Engineer: The target is a helix-turn-helix protein from Cyanobacteriota, possibly a single domain of it: MGKAGQALKKVLETYEISQNQLAVIMQTARSNVHRWINETRDPTAEAVLEIRDGLERINPNAAKDFIKLYLGDSVEEY

The starting nanobody, numbered sequentially along the chain: QVQLVESGGGLVQPGGSLRLSCAASGITSDSYVAGWYRQAPGKQRELVARSYSEDSARYADSVKGRFTISRDNDKSTVYLQMNSLKPEDTAVYYCNIRMIDFRRVGPVDSWGQGTQVTVSS

Folding the sequences together gives this model.
């Protein structure tokens, strides 16, 4: 599971967002969301932006946390 | 660490109202999911209301139309307005806050100690 996939999984669990809900909002196949969460390779940079935008439409806090988890430094950065 | 303190419980007659408060300390962000759960004697804890954001909430069928979950981010407090109370609502009510701790793998849940609500004539 890549770093963006790990961030997405944690955000979906925390905010109780289903993979299908995200896929519908993003107008993408459910299998793409499943693949992003379960594969070792991360989504493309463009796909990461689309994921952020989809999360924003569902819950802005989820989108913010996704970006912090993905682009932030290690947990103990500060 | 997040600490939660519930208040506002008590004894009330059927048809009455109560407002529960959940004061959170140690929260530095508005990015959390909040909920109220209840547990009657001999029963498992059950969901009453869940707030996913300021604009998104879910309720148990048994309380829809009677209970409202809300937040005051300036006070770091989550509320449960309970109207048209019934004896079946008698339980200990628990506040829950779920959020990301960037130092941990999974989401982190915090729970209060509970506040008793008793609805009886």
């Amino acid at each position: 599971m890549g770093k963006a996939g790990q961030a997405l999984k944690k955000v979906l669990e925390t905010y109780e967002i289903s993979q299908n809900q995200l896929a519908v909002i993003m107008q993408t196949a459910r299998s793409n969301v499943h693949r992003w969460i379960n594969e070792t390779r991360d989504p493309t940079a463009e796909a990461v932006l689309e994921i952020r935008d989809g999360l924003e439409r569902i819950n802005p806090n989820a989108a913010k946390d996704f970006i912090k988890l993905y682009l932030g430094d290690s947990v103990e950065e500060y | 660490q997040v600490q939660l303190v519930e208040s506002g419980g008590g004894l009330v007659q059927p048809g009455g109202s109560l407002r529960l408060s959940c004061a959170a300390s140690g929260i530095t962000s508005d990015s959390y999911v909040a909920g109220w759960y209840r547990q009657a004697p001999g029963k498992q804890r059950e969901l009453v209301a869940r707030s996913y954001s300021e604009d998104s909430a879910r309720y148990a069928d048994s309380v829809k139309g009677r209970f409202t979950i809300s937040r005051d981010n300036d006070k770091s407090t989550v509320y449960l307005q309970m109207n048209s109370l019934k004896p079946e609502d008698t339980a200990v009510y628990y506040c829950n806050i779920r959020m990301i701790d960037f130092r941990r793998v999974g989401p982190v849940d915090s729970w209060g100690q509970g506040t008793q609500v008793t609805v009886s004539s």

Analyst: Every structure and binding effect discussed here is predicted by computation, not measured.

Engineer: What does I100T/R103V/R104L/P107D do in CDR3?

Analyst: It ranks worse than the start, with no reliable pose. The binder's original Ile100 lies against target Lys10, Thr14, Asp65 and Leu69, and its Pro107 against Glu13 and Thr14. Losing hydrophobic bulk or putting an acid near Glu13 could hurt, but the four swaps cannot be separated.

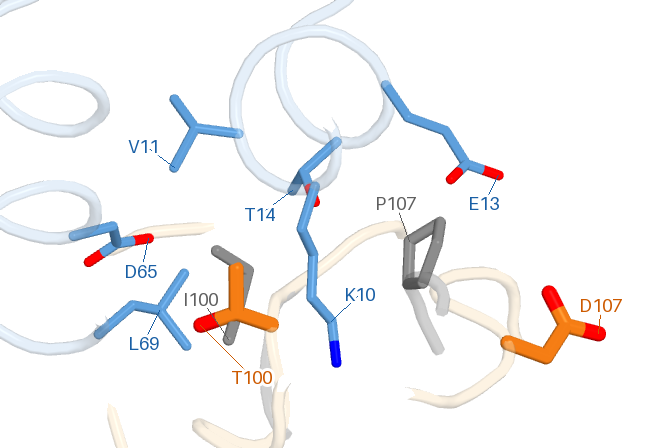
I100T and P107D near target Lys10, Glu13, Thr14 and Leu69, with old side chains gray, new ones orange and target residues blue. In every panel, a dashed line is a polar contact in that particular model; the text counts only contacts that most of the models share.

Engineer: And S31D, in CDR1?

Analyst: That mutant ranks far worse. The binder's Ser31 rests on target Asn61, while aspartate leaves the pose uncertain. Repulsion from the target's nearby Asp65 is one possible cause.

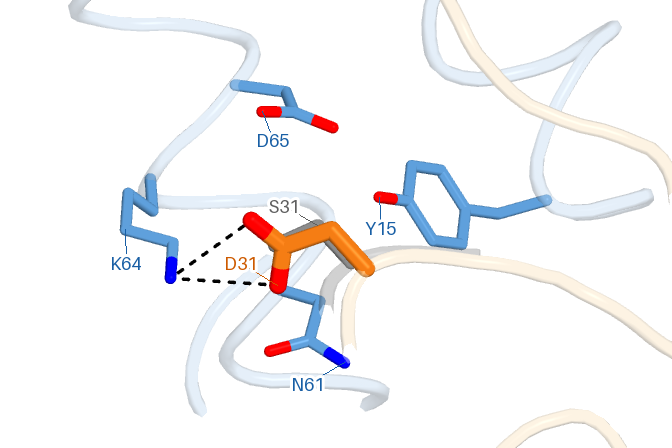
S31D with target Tyr15, Asn61, Lys64 and Asp65.

Engineer: How does R98L fare in CDR3?

Analyst: Far worse, and without a dependable pose. The binder's Arg98 leans on target Thr14 and forms a salt bridge with Glu16, a charge pairing that leucine cannot supply.

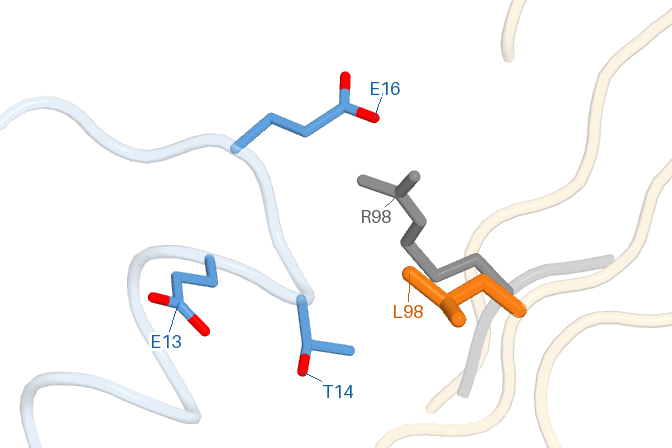
R98L, laid onto the earlier design's pose, with target Glu13, Thr14 and Glu16.

Engineer: What about Y32F in CDR1?

Analyst: It ranks about level, so the incumbent stays. Either ring only grazes target Tyr15, which suggests the hydroxyl contributes little.

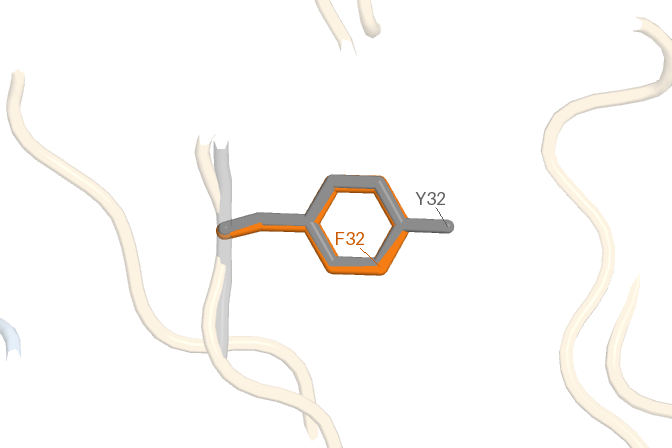
Y32F, with no target residue close enough to be drawn.

Engineer: And R50E, in CDR2?

Analyst: The mutant ranks far worse. The binder's Arg50 also forms a salt bridge with target Glu16. Reversing the charge presumably turns attraction into repulsion, and no convincing pose emerges.

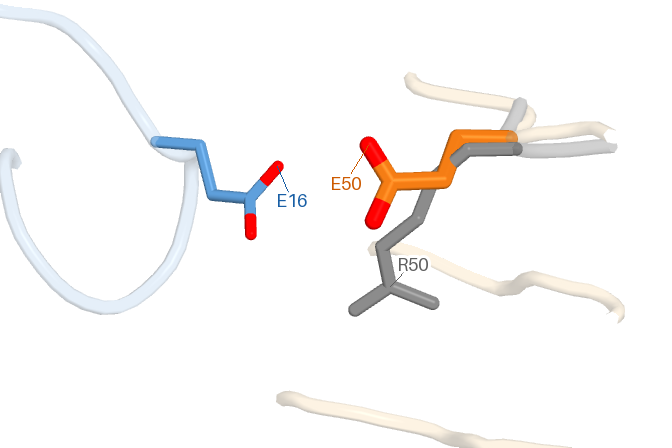
R50E with target Glu16.

Engineer: Back in CDR1, where does V33Y rank?

Analyst: Far worse than the incumbent. The binder's Val33 nestles against target Tyr15, where a large ring may not fit, though the new pose is too uncertain to show that.

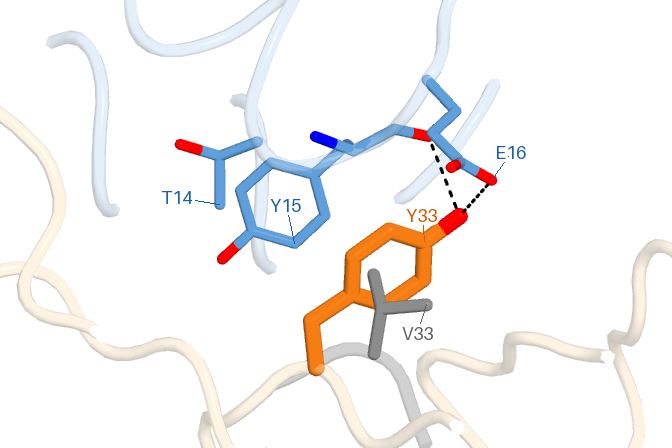
V33Y with target Thr14, Tyr15 and Glu16.

Engineer: What does R98Y give?

Analyst: A far worse ranking, with no trustworthy pose. Tyrosine can donate a hydrogen bond, but like leucine it is neutral. Both results suggest that target Glu16 needs a positive partner here.

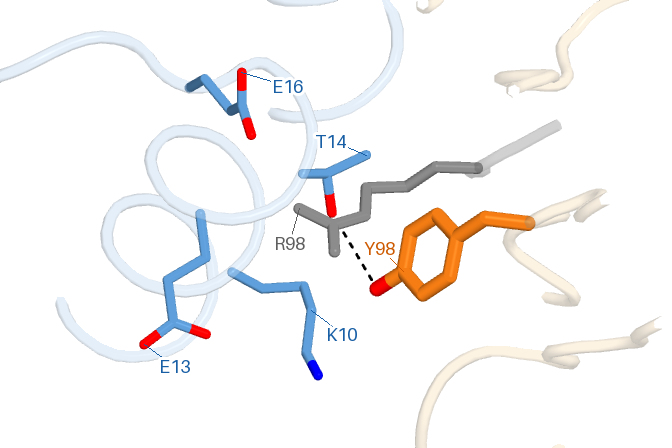
R98Y with target Lys10, Glu13, Thr14 and Glu16.

Engineer: How about S53N in CDR2?

Analyst: It ranks better and becomes the incumbent. Serine hardly reaches Asn59, in a target loop, whereas the longer asparagine lies against it and makes a hydrogen bond. Amides pair well because each can both donate and accept. The binder's Ser31 also gains a backbone hydrogen bond with target Tyr15.

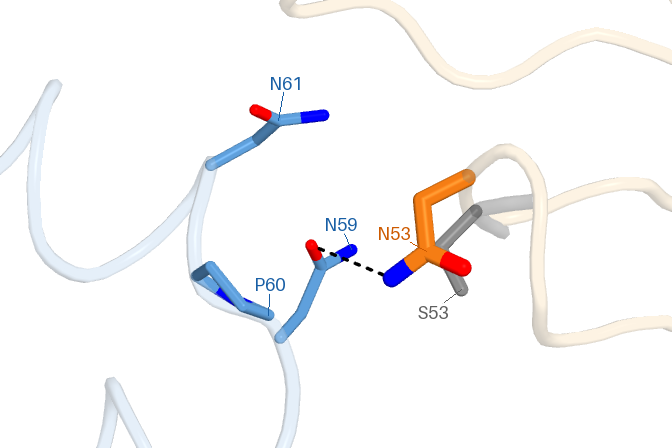
S53N with target Asn59, Pro60 and Asn61.

Engineer: With Asn53 in place, what does R50W do?

Analyst: It ranks far worse, and the pose is unresolved. Tryptophan, like glutamate before it, cannot keep the salt bridge to target Glu16, so the lost positive charge is a likely common cause.

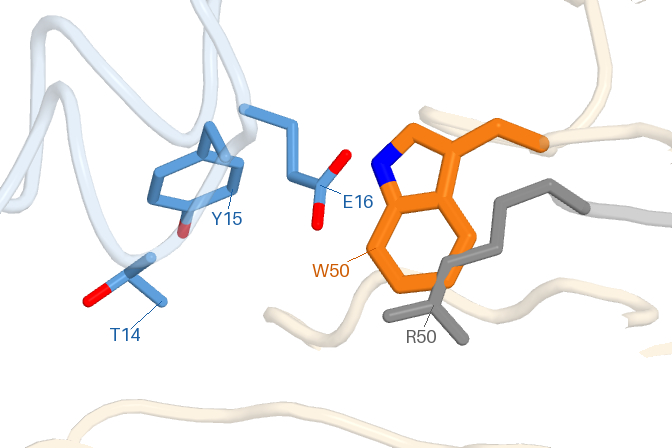
R50W with target Thr14, Tyr15 and Glu16.

Engineer: And V33T?

Analyst: This mutant ranks far worse, with no credible pose. Threonine has nearly valine's shape but trades a methyl for a hydroxyl, so the contact with target Tyr15 seems to depend on nonpolar character as well as size.

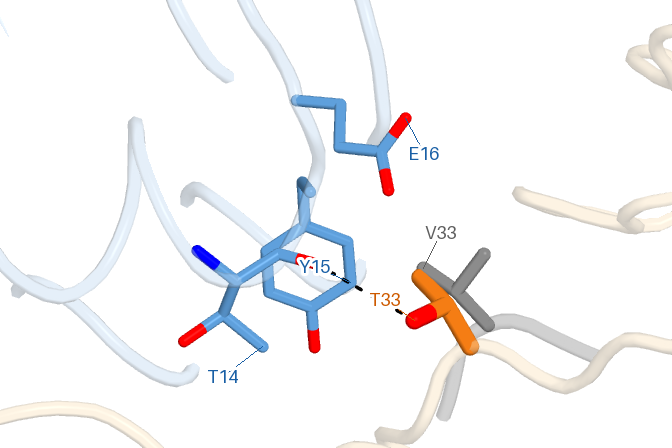
V33T with target Thr14, Tyr15 and Glu16.

Engineer: What happens with P107I in CDR3?

Analyst: It ranks better and is carried forward. Proline touches target Glu13 and Thr14, while isoleucine keeps Glu13 and lets go of Thr14. Elsewhere, the binder's Val105 meets target Lys10, Phe102 reaches Asp65, and Tyr52 registers a hydrogen bond with Glu16. Meanwhile Lys10 loses its contact with binder Ile100 and its backbone hydrogen bonds with Asp101 and Arg104. Removing proline's constraint may let the loop settle more favorably.

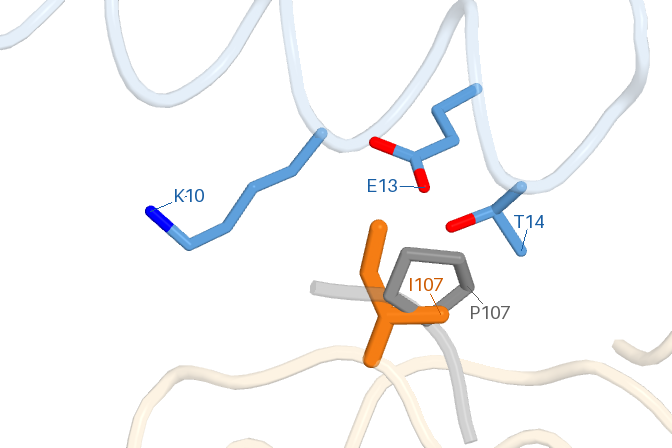
P107I with target Lys10, Glu13 and Thr14.

Engineer: How does D30S/N53S/M99Q/I107P compare?

Analyst: It ranks far worse. Two of these swaps undo the earlier gains, which probably matters, though none is isolated here. The binder's residues 30 and 99 only skim the target before and after. Its Ser53 gives up the hydrogen bond to target Asn59, and the backbone bonds from Ser31 to target Tyr15 and Arg98 to target Glu13 disappear. The old backbone bonds to Lys10 return, evidently without compensating.

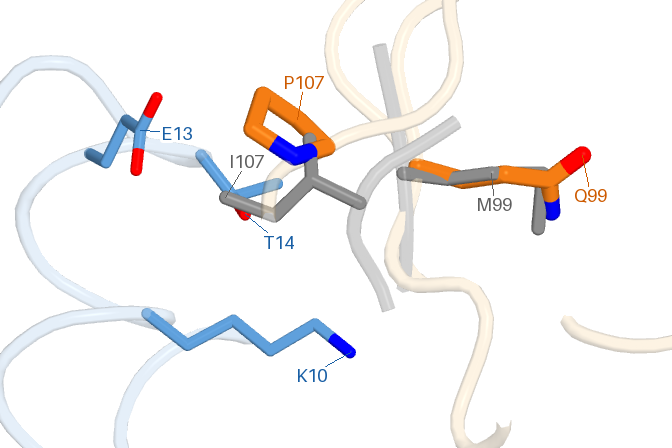
I107P and M99Q with target Lys10, Glu13 and Thr14.

Engineer: And S31T/Y52W/S56I/A57T, across CDR1 and CDR2?

Analyst: That one ranks better and takes over as the incumbent. The binder's Thr31 keeps the backbone bond with target Tyr15 and trades hydrogen bonds to Asn61 and Lys64 for one to Asp65, while resting against both former partners. Trp52 retains hydrogen bonds with target Glu16 and Asn59, and its broader ring now lies on Tyr15 and bonds to that residue's backbone. Ile56 reaches target Asn59, where serine had no lasting contact, and residue 57 still has none. The added packing plausibly helps, but no single swap can take the credit.

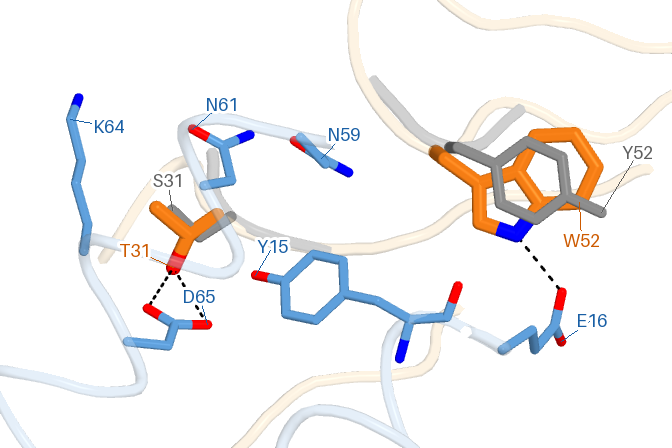
S31T and Y52W with target Tyr15, Glu16, Asn59, Asn61, Lys64 and Asp65.

Engineer: What about I100H in CDR3?

Analyst: The ranking is worse. The binder's isoleucine sits among target Val11, Thr14, Asp65 and Leu69. Histidine keeps those neighbors, touches Lys10 and Tyr15 too, and hydrogen-bonds to Thr14, Asp65 and the Lys10 backbone. The added contacts do not explain the drop, but burying a polar ring in this partly hydrophobic patch may cost more than they return.

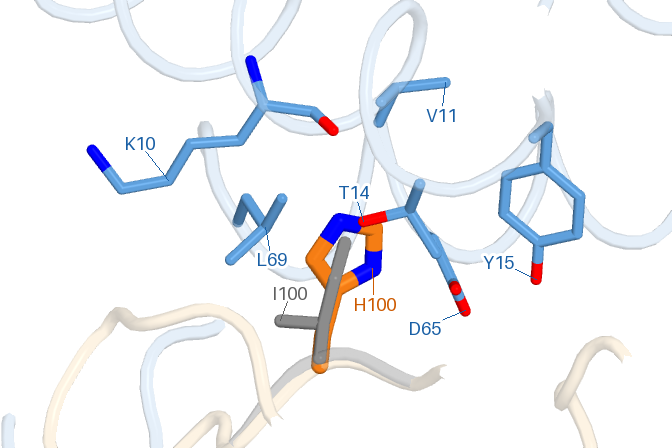
I100H with target Lys10, Val11, Thr14, Tyr15, Asp65 and Leu69.

Engineer: How does V33H do?

Analyst: It ranks far worse. Histidine still meets target Tyr15, and it adds contact with Thr14 and a hydrogen bond to its backbone, while binder Asp30 gains a salt bridge with target Lys64. However, the binder's Arg50 loses its salt bridge to Glu16, and Trp52 its hydrogen bonds with Glu16 and Asn59. The larger ring appears to dislodge CDR2.

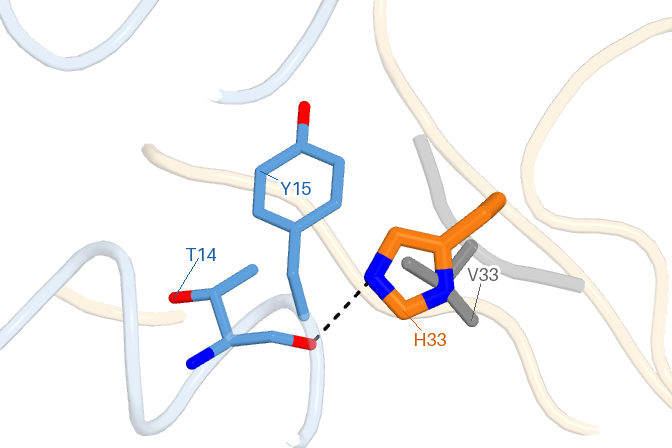
V33H with target Thr14 and Tyr15.

Engineer: And V33A?

Analyst: Far worse is where it ranks. Alanine loses target Tyr15 and only brushes Thr14, although binder Trp52 gains packing against Glu16. With larger, smaller and more polar replacements all falling behind, valine seems to fill a snug nonpolar space.

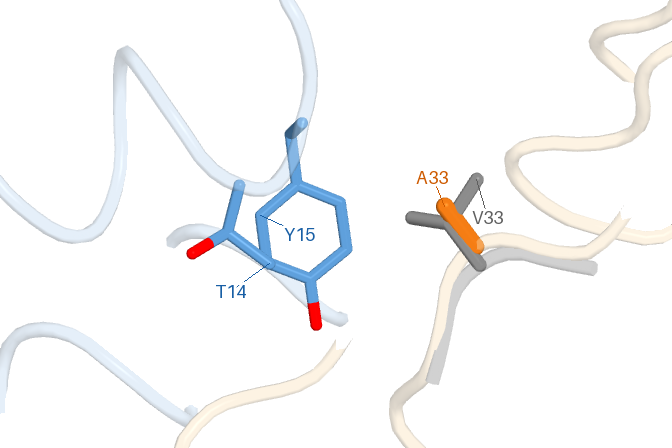
V33A with target Thr14 and Tyr15.

Engineer: What comes of T31L/Y32F/V33S/F102L?

Analyst: The mutant ranks far worse and cannot be placed with confidence. Leucine cannot make the hydrogen bond from binder Thr31 to target Asp65, serine removes Val33's nonpolar surface, and Leu102 replaces a ring spanning target Asp65, Lys68 and Leu69. Y32F made no clear difference earlier, and the other results at position 33 make V33S a suspect, but the blame cannot be assigned.

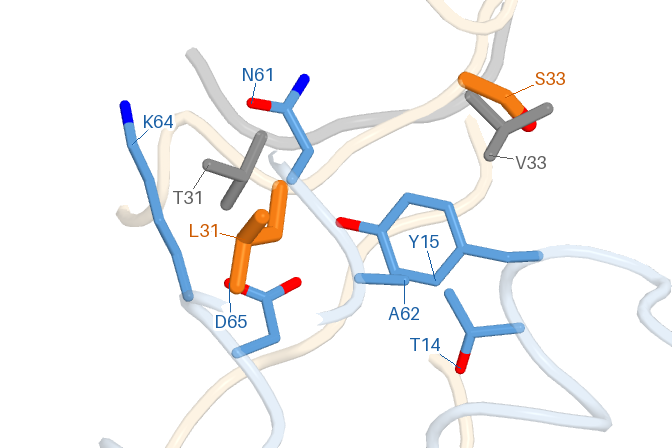
T31L and V33S, laid onto the earlier design's pose, with target Thr14, Tyr15, Asn61, Lys64 and Asp65.

Engineer: Which design is best overall?

Analyst: The one carrying S31T/Y52W/S53N/S56I/A57T/P107I. It ranks far better than the start, with moderate confidence in its predicted interface: QVQLVESGGGLVQPGGSLRLSCAASGITSDTYVAGWYRQAPGKQRELVARSWNEDITRYADSVKGRFTISRDNDKSTVYLQMNSLKPEDTAVYYCNIRMIDFRRVGIVDSWGQGTQVTVSS

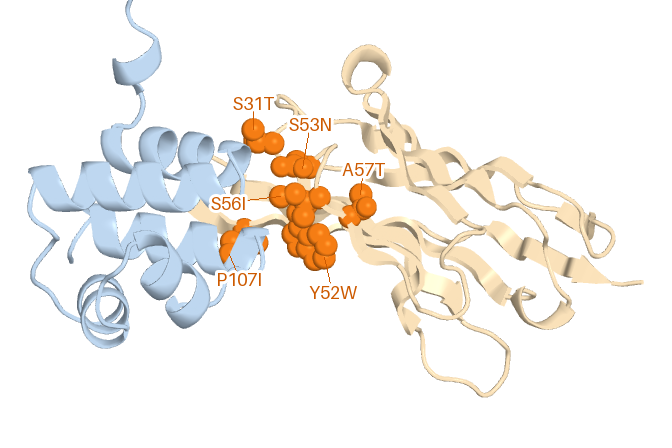
The whole final complex, with the target pale blue, the binder pale orange and side chains that differ from the start as orange spheres.

Engineer: So what does this target want from a binder?

Analyst: The predictions favor arginines at binder positions 50 and 98 to pair with the target's loop residue Glu16, and valine at 33 against Tyr15. They favor hydrophobic Ile100 between the helices bearing Val11 and Leu69, and isoleucine over proline at 107, beside Glu13. Asn53 supplies an amide partner for target Asn59. The binder's Thr31, Trp52 and Ile56 add hydrogen bonds and packing, though they are supported only as a group, and Phe102's contact with target Lys68 and Leu69 is untested alone.

The predictions argue against removing either arginine's charge, putting aspartate at 31 or histidine at 100, and changing the size or polarity of Val33. Extra hydrogen bonds do not ensure stronger predicted binding when they bury a polar group or displace established contacts.